# Fitting a nanobody to a helical patch on a bacterial acetyltransferase

A methionine projects from a helix of the target, cupped by nonpolar side chains of the starting nanobody. It belongs to a patch of hydrophobic and charged residues on the bacterial enzyme 2,3,4,5-tetrahydropyridine-2,6-dicarboxylate N-acetyltransferase. Every structure here is predicted, and every outcome is computed from those structures, not measured.

Target sequence: MAINGPDVTLDHPAFIHPSAEIFGKVHIGRDASVWLNVVIRAENQSVEIGEGSNVQDFVMIHVGASTGTRIGRHCSIAHHSTVHGCTLGDNCLVGINVTIMDGAVIGKNCVIGGHSLITENTVIPDNSIVMGTPGRVVKTRNSFMQTRMNALAYVRNAKAYAAGRYREWDQPEFVAAMMAARAEFEREMAEAESAMAEQNAT

Starting nanobody: QVQLQESGGGLVQAGGSLRLSCTTSGFISSSSIISWFRQAPGEEREFVGRIKYIDGDTRYADSVKGRFTISRDNAKNTFYLQMNSLKTEDTAVYYCAALDMSTLDVYWGQGTQVTVSS

Modelled complex:
Amino acid sequence: MAINGPDVTLDHPAFIHPSAEIFGKVHIGRDASVWLNVVIRAENQSVEIGEGSNVQDFVMIHVGASTGTRIGRHCSIAHHSTVHGCTLGDNCLVGINVTIMDGAVIGKNCVIGGHSLITENTVIPDNSIVMGTPGRVVKTRNSFMQTRMNALAYVRNAKAYAAGRYREWDQPEFVAAMMAARAEFEREMAEAESAMAEQNAT
Amino acid sequence: QVQLQESGGGLVQAGGSLRLSCTTSGFISSSSIISWFRQAPGEEREFVGRIKYIDGDTRYADSVKGRFTISRDNAKNTFYLQMNSLKTEDTAVYYCAALDMSTLDVYWGQGTQVTVSS
Repeated sequence: MAINGPDVTLDHPAFIHPSAEIFGKVHIGRDASVWLNVVIRAENQSVEIGEGSNVQDFVMIHVGASTGTRIGRHCSIAHHSTVHGCTLGDNCLVGINVTIMDGAVIGKNCVIGGHSLITENTVIPDNSIVMGTPGRVVKTRNSFMQTRMNALAYVRNAKAYAAGRYREWDQPEFVAAMMAARAEFEREMAEAESAMAEQNAT
Repeated sequence: QVQLQESGGGLVQAGGSLRLSCTTSGFISSSSIISWFRQAPGEEREFVGRIKYIDGDTRYADSVKGRFTISRDNAKNTFYLQMNSLKTEDTAVYYCAALDMSTLDVYWGQGTQVTVSS
């Protein structure tokens, strides 16, 4: 059985583990990664996984009857989560064993706490910390730095796995790269904050 | 809030030794990696070595391997860089840094100058 069905499109992903099963209209963006025992099925709607996003071990991604699933750029979807017929903005971190249901719309720079349930058609604003079953916004915080750094860590680990190196997470090159990238992301965040301040002033 | 302060820099002759200190304040999580970096004039920061907080595992850049040693003193919340057999190319500002592997937060010290004369 092929790992990828005939309707899957790839734009230079960093790594797709051979144990992943991917079928239907699925697009996987540049430097995205799909980890061990992930299942992705898009029979009647589409799935899009944005640039630099990671779909970690045992994640299930499916579509709803009338909704596709879109994951933005630089998102991290942690182990055992279910992402089902919903939309995530850029720079989100979905915690371990989270369920996100059809029609949910999650803004950018969000963190969804582990074991949360995001019920159907729930709208989560940008810069939210969400917890619970059912999930509620418990704090407003721009989590860009946390989520962007985590996504980069996974891009680098994905490329290491693709090269047959499985113990790179705390090695010199990884540490140095993470330290260097922090300054770049701080500039990116500062530019975004300045753009928002200018927009609000007009 | 984590703060790092380097000390112990100075002027030393080639072949000599120097020990740098990095004193930490605030909470250092067990998942942290403490690193030393250096920057020579006109160059990018260069990795020197790192120690894992949880088990004391160390790794070093090839350029310093066998000459530099990282250690720590838990009682004083201090990490050390012992530099032996110093060479003129070791001249740089040395930085202590912390990376929290659970949050990926990054903290830098202010740096301390090391000058190795021939």

Numbering is sequential along each chain and follows no antibody scheme. All mutations are in the binder, which ends at residue 118, so higher numbers always belong to the target. Each design is made from the running best, initially the starting nanobody, and compared with it.

## Design 1

Q: How does R50M + L99V, in CDR2 and CDR3 respectively, compare with the start?

A: It ranks worse. Binder R50 donates a hydrogen bond to the backbone of target D170, whereas methionine has no side-chain donor and rests against P172. At position 99, valine keeps leucine's contact with target M179. Elsewhere, binder M101 gains contact with F174 and L104 loses N150. The missing hydrogen bond is a plausible cost, though neither mutation is tested alone.

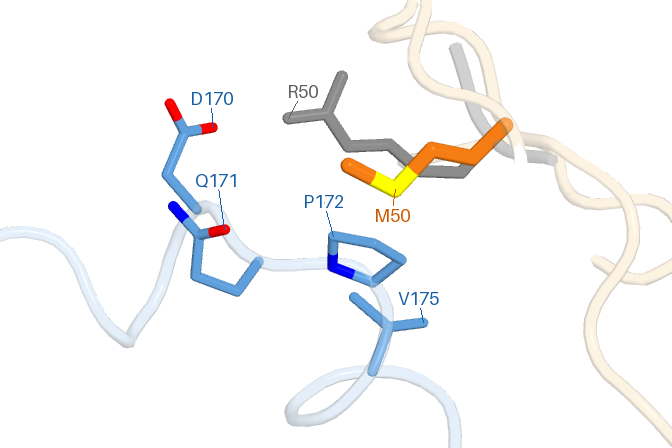
R50M is shown near target D170, Q171, P172 and V175, with the old side chain gray, the new one orange and the target's residues blue. Only one of the repeated predictions is pictured each time, with dashes for its possible hydrogen bonds; the description keeps to bonds found in a majority of the models.

## Design 2

Q: What does M101F do in CDR3?

A: The design is far inferior by the score. Binder M101 lies against target W169, but with phenylalanine there, the nanobody has no reliable predicted placement. Both side chains are hydrophobic, so a flexible chain may fit here where a rigid ring cannot.

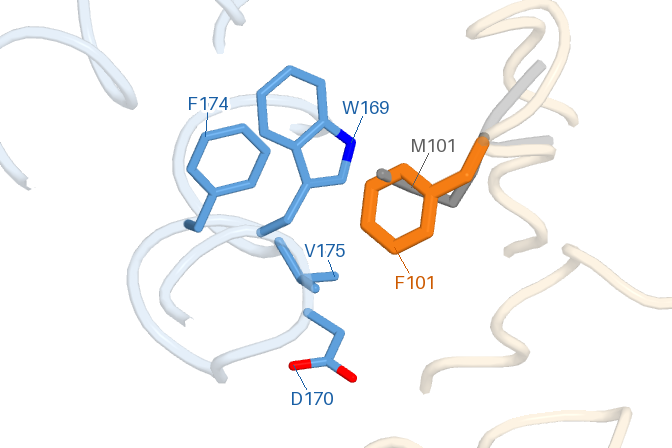
M101F is shown with target W169, D170, F174 and V175.

## Design 3

Q: How does the CDR3 pair A98F + D105T fare?

A: It ranks far worse. Binder A98 only grazes target M179, as D105 does R182, yet the mutant yields no trustworthy complex. Added bulk or lost charge might reshape the loop, but these faint contacts do not explain the result.

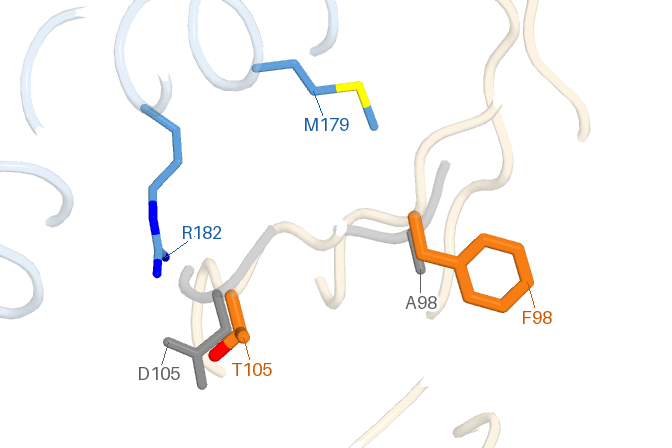
A98F + D105T appears beside target M179 and R182.

## Design 4

Q: What follows from R50N + A98M, spanning CDR2 and CDR3?

A: By the score, this design is inferior. Asparagine is polar but much shorter than arginine, and it merely brushes target P172 and V175, without the hydrogen bond to the D170 backbone. Binder M98 stays as marginal to M179 as alanine, and L104 loses contact with M178. Reach may matter at position 50, although the two effects cannot be separated.

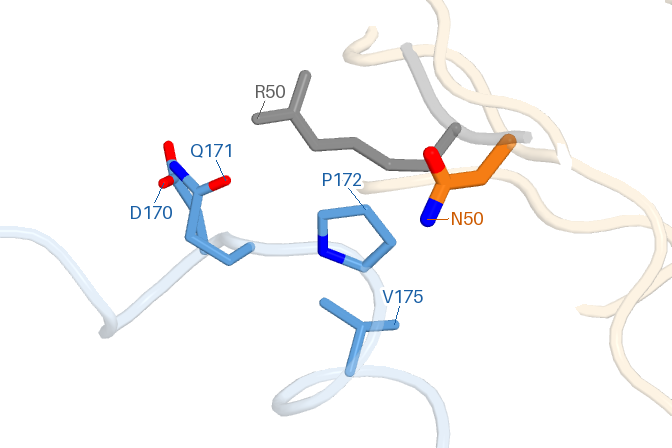
R50N is drawn with target D170, Q171, P172 and V175.

## Design 5

Q: Where does the single CDR2 mutation K52N rank?

A: It ranks far worse than the running best. Binder K52 lies against target D170 and forms a salt bridge with it. Asparagine has neither the charge nor the length to do the same, which probably explains why the predicted binding arrangement becomes uncertain.

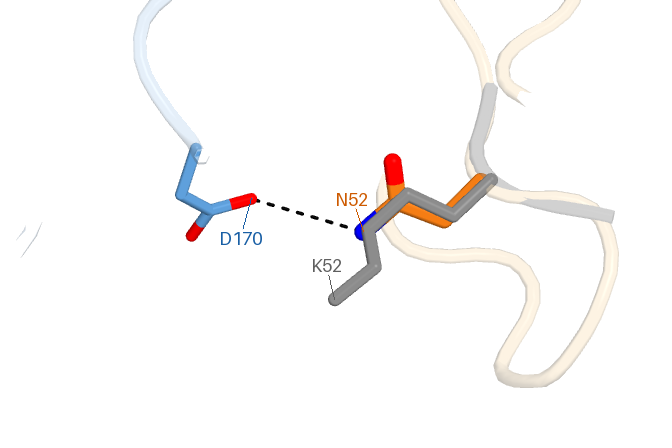
K52N is shown next to target D170.

## Design 6

Q: What is the effect of K52I + A97F, in CDR2 and at the base of CDR3?

A: The result is far inferior by the score, with no dependable model of the complex. Isoleucine cannot replace lysine's salt bridge to target D170, and phenylalanine adds a ring where alanine scarcely meets M179. Losing the lysine could be enough, judging by design 5, so the role of A97F remains open.

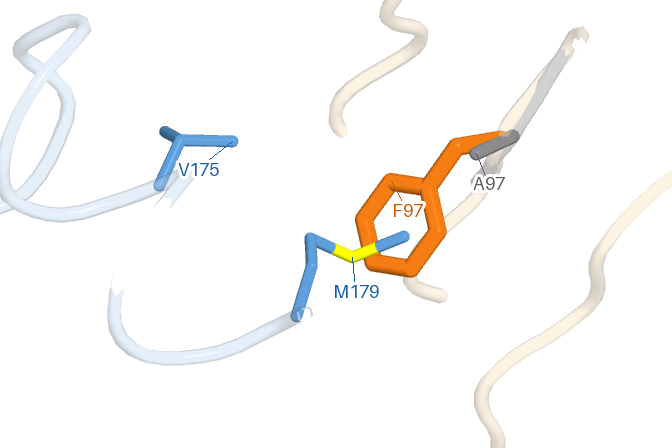
A97F is shown near target V175 and M179, with the variant laid onto the earlier design's pose.

## Design 7

Q: How does L104E + V106Y, further along CDR3, compare?

A: This pair ranks far worse. Binder L104 nestles against target M149, N150 and M178, while V106 meets M179 and R182. The mutant cannot be placed with confidence. Burying glutamate's charge between methionines is likely costly, and tyrosine may be too large for valine's space.

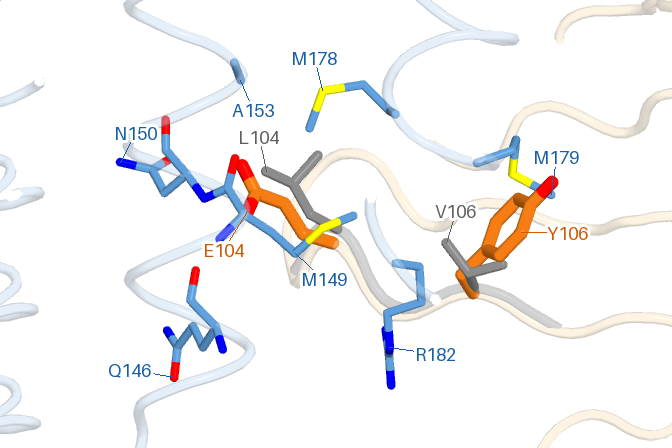
L104E + V106Y is overlaid on the earlier design's pose, near target M149, N150, M178, M179 and R182.

## Design 8

Q: What happens with S35R in CDR1?

A: By the score, it is far inferior. The binder's small serine only skims target V175, and with arginine the prediction settles on no convincing complex. A long, charged side chain probably lacks both room and a partner beside this nonpolar stretch of helix.

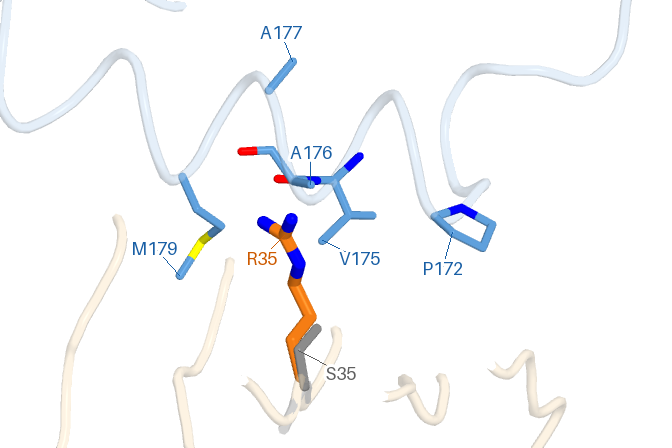
S35R is superimposed on the earlier design's pose, beside target P172, V175, A176 and M179.

## Design 9

Q: How does the nanobody respond to K52V in CDR2?

A: It ranks far worse, and its position on the target is uncertain. Valine cannot form lysine's salt bridge with target D170. Polar asparagine and nonpolar valine fare alike as single mutations, suggesting that this position needs a long, positively charged side chain.

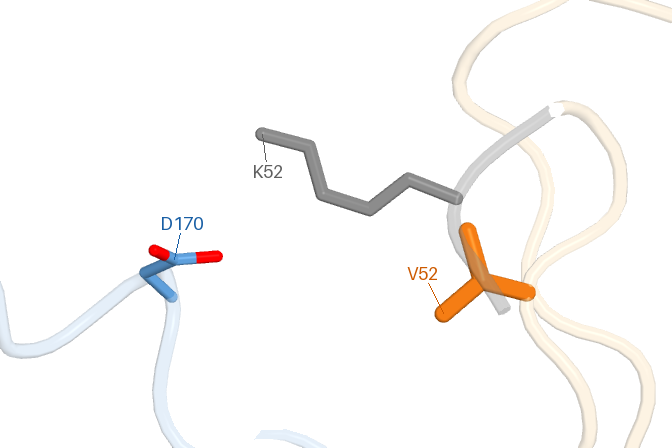
K52V is drawn beside target D170.

## Design 10

Q: What comes of R50K + K52D, both in CDR2?

A: The design is far inferior by the score and gives no credible docked structure. Both original residues engage target D170. Lysine preserves the charge at position 50, but aspartate reverses it at 52, plausibly turning attraction into repulsion.

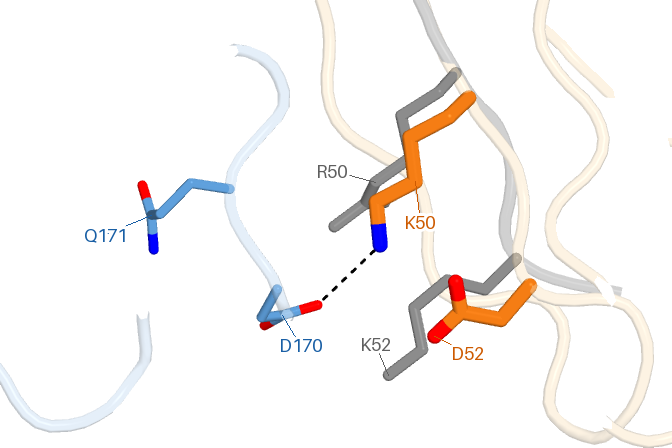
R50K + K52D is shown with target D170 and Q171.

## Design 11

Q: Where does A97F + A98M, at the base of CDR3, stand?

A: It ranks far worse, leaving the start as the running best. Both alanines make only glancing contact with target M179, and the mutant has no reliable placement. A98M still allows a modelled complex in design 4, so suspicion falls on A97F or the combined bulk, which may disturb the loop's base.

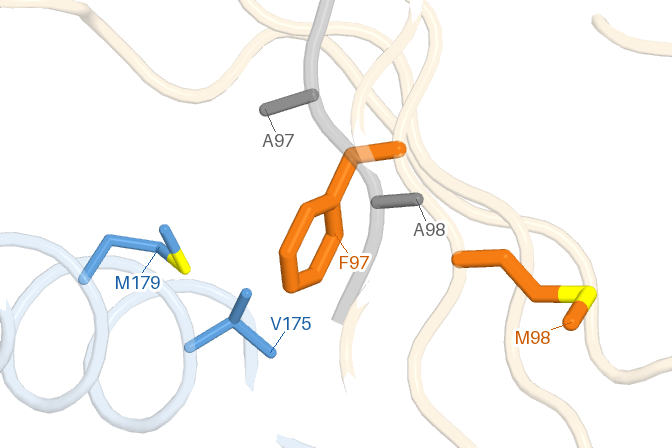
A97F + A98M appears with target V175 and M179.

## Design 12

Q: How does I33F + L104W, in CDR1 and CDR3, fare?

A: It is far superior by the score and becomes the running best. Binder W104 keeps leucine's contacts with target M149, N150 and M178, and its backbone still hydrogen-bonds to R182. The broad indole also reaches A153 and F174 and makes a hydrogen bond to N150. Binder F33 retains isoleucine's contact with V175 but not with D170.

Elsewhere, binder M101 gains F174, while K52 stops packing against D170 but keeps its salt bridge. Like charges also draw close, binder K52 to target R167 and binder D57 to target D170. Fuller filling of the hollow around position 104 is the likeliest benefit, but neither mutation is isolated, and both carry forward.

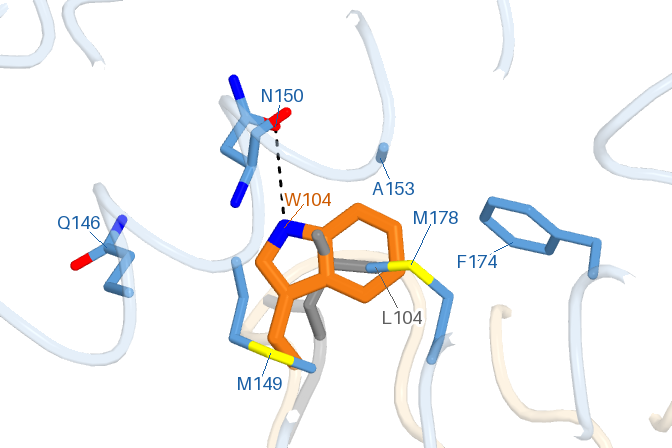
L104W is shown among target Q146, M149, N150, A153, F174 and M178.

## Design 13

Q: What does F33Q + T103I, in CDR1 and CDR3, do to the running best?

A: The design ranks far worse. Glutamine hardly reaches target V175, against which phenylalanine rests, and binder R50 loses its hydrogen bond to the D170 backbone. New contacts form between binder I103 and Q146, M101 and D170, and W104 and W169, and both like-charge pairs separate. These gains apparently cannot make up for the lost packing and hydrogen bond.

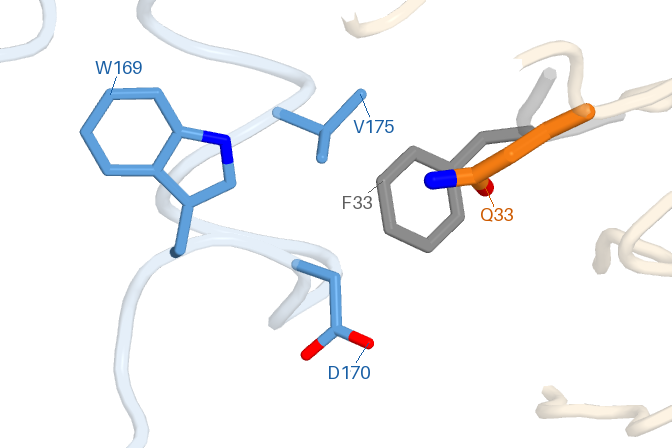
F33Q is drawn near target W169, D170 and V175.

## Design 14

Q: How does R50K + A98Y, in CDR2 and CDR3, compare?

A: It proves far inferior by the score. In the running best, binder R50 has both a salt bridge to target D170 and a hydrogen bond to its backbone, and lysine keeps only the latter. Binder Y98 remains at the fringe of M179. Binder A97 gains contact with M179, but F33 loses V175 and F47 loses A176. Arginine's forked tip may serve both bonds better, or tyrosine may shift the interface.

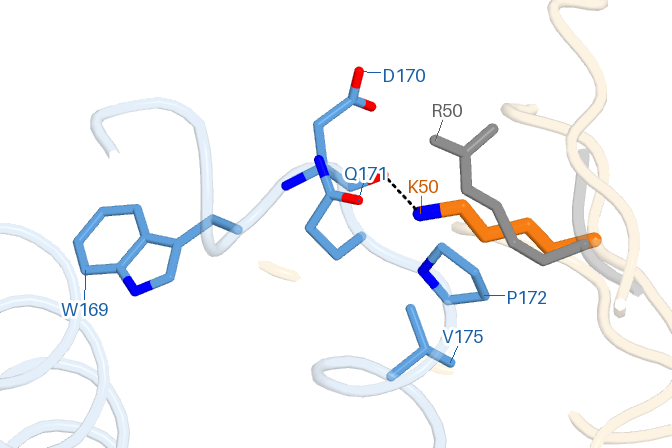
R50K appears with target W169, D170, Q171, P172 and V175.

## Design 15

Q: What is the effect of V106A in CDR3?

A: It ranks better and is carried forward in the new running best. Alanine still meets target M179 and R182, while binder L99 loses a contact with V175. No added contact explains the gain, though a smaller side chain may let the loop settle with less strain.

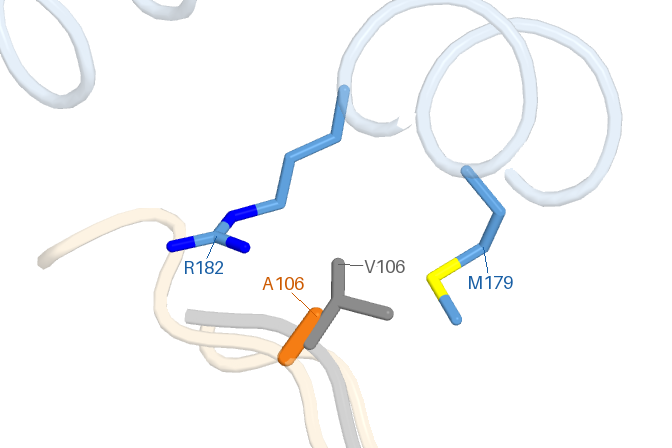
V106A is shown beside target M179 and R182.

## Design 16

Q: Where does the CDR1 pair F33L + S35A rank?

A: It ranks worse, so the running best stands. Leucine maintains contact with target V175, whereas alanine gives up serine's light touch on it. Binder W104 gains W169 and both like-charge pairs separate, but R59 loses the salt bridge to D170 that it has in the running best. That loss or the smaller surface at position 33 may be responsible.

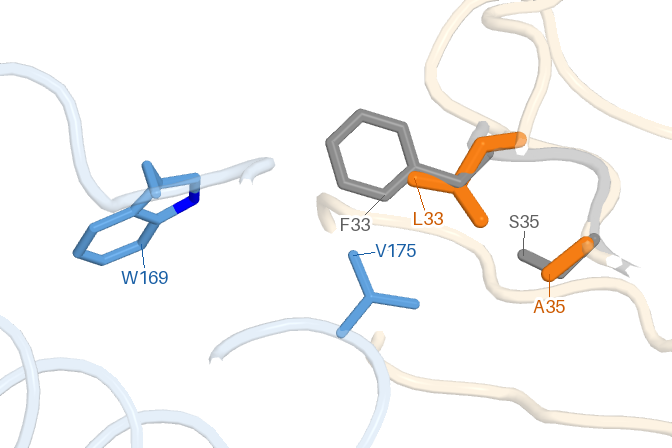
F33L + S35A is drawn with target W169 and V175.

## What this target wants from a binder

The overall best is design 15, carrying I33F + L104W + V106A. It ranks far better than the start, and its interface is predicted with confidence.

Final sequence: QVQLQESGGGLVQAGGSLRLSCTTSGFISSSSFISWFRQAPGEEREFVGRIKYIDGDTRYADSVKGRFTISRDNAKNTFYLQMNSLKTEDTAVYYCAALDMSTWDAYWGQGTQVTVSS

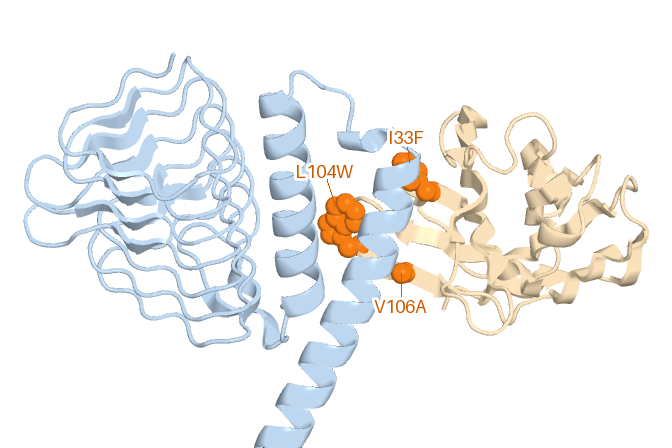
The whole final complex is shown with the target pale blue, the binder pale orange and the side chains of I33F + L104W + V106A as orange spheres.

The predictions favor hydrophobic cover for the target's helices. They prefer tryptophan at binder position 104, against M149, A153, F174 and M178, together with phenylalanine at 33, against V175. Target M179 is enclosed by binder F37, L99, W108 and position 106, where alanine is preferred to valine. Framework F47 covers P172, V175 and A176, and flexible methionine suits position 101, beside W169 and F174, better than phenylalanine.

Around target D170, the predictions favor long, positive side chains at binder positions 50, 52 and 59. The evidence is clearest for K52, since R50 changes only in pairs and R59 is never mutated.

They disfavor removing the charge at 52 or placing arginine at 35. With less certainty, because the mutations come in pairs, they also disfavor bulk at 97 and 98, glutamine at 33, and glutamate at 104 with tyrosine at 106. Designs that gain contacts elsewhere while giving up a hydrogen bond or salt bridge to D170 consistently rank worse.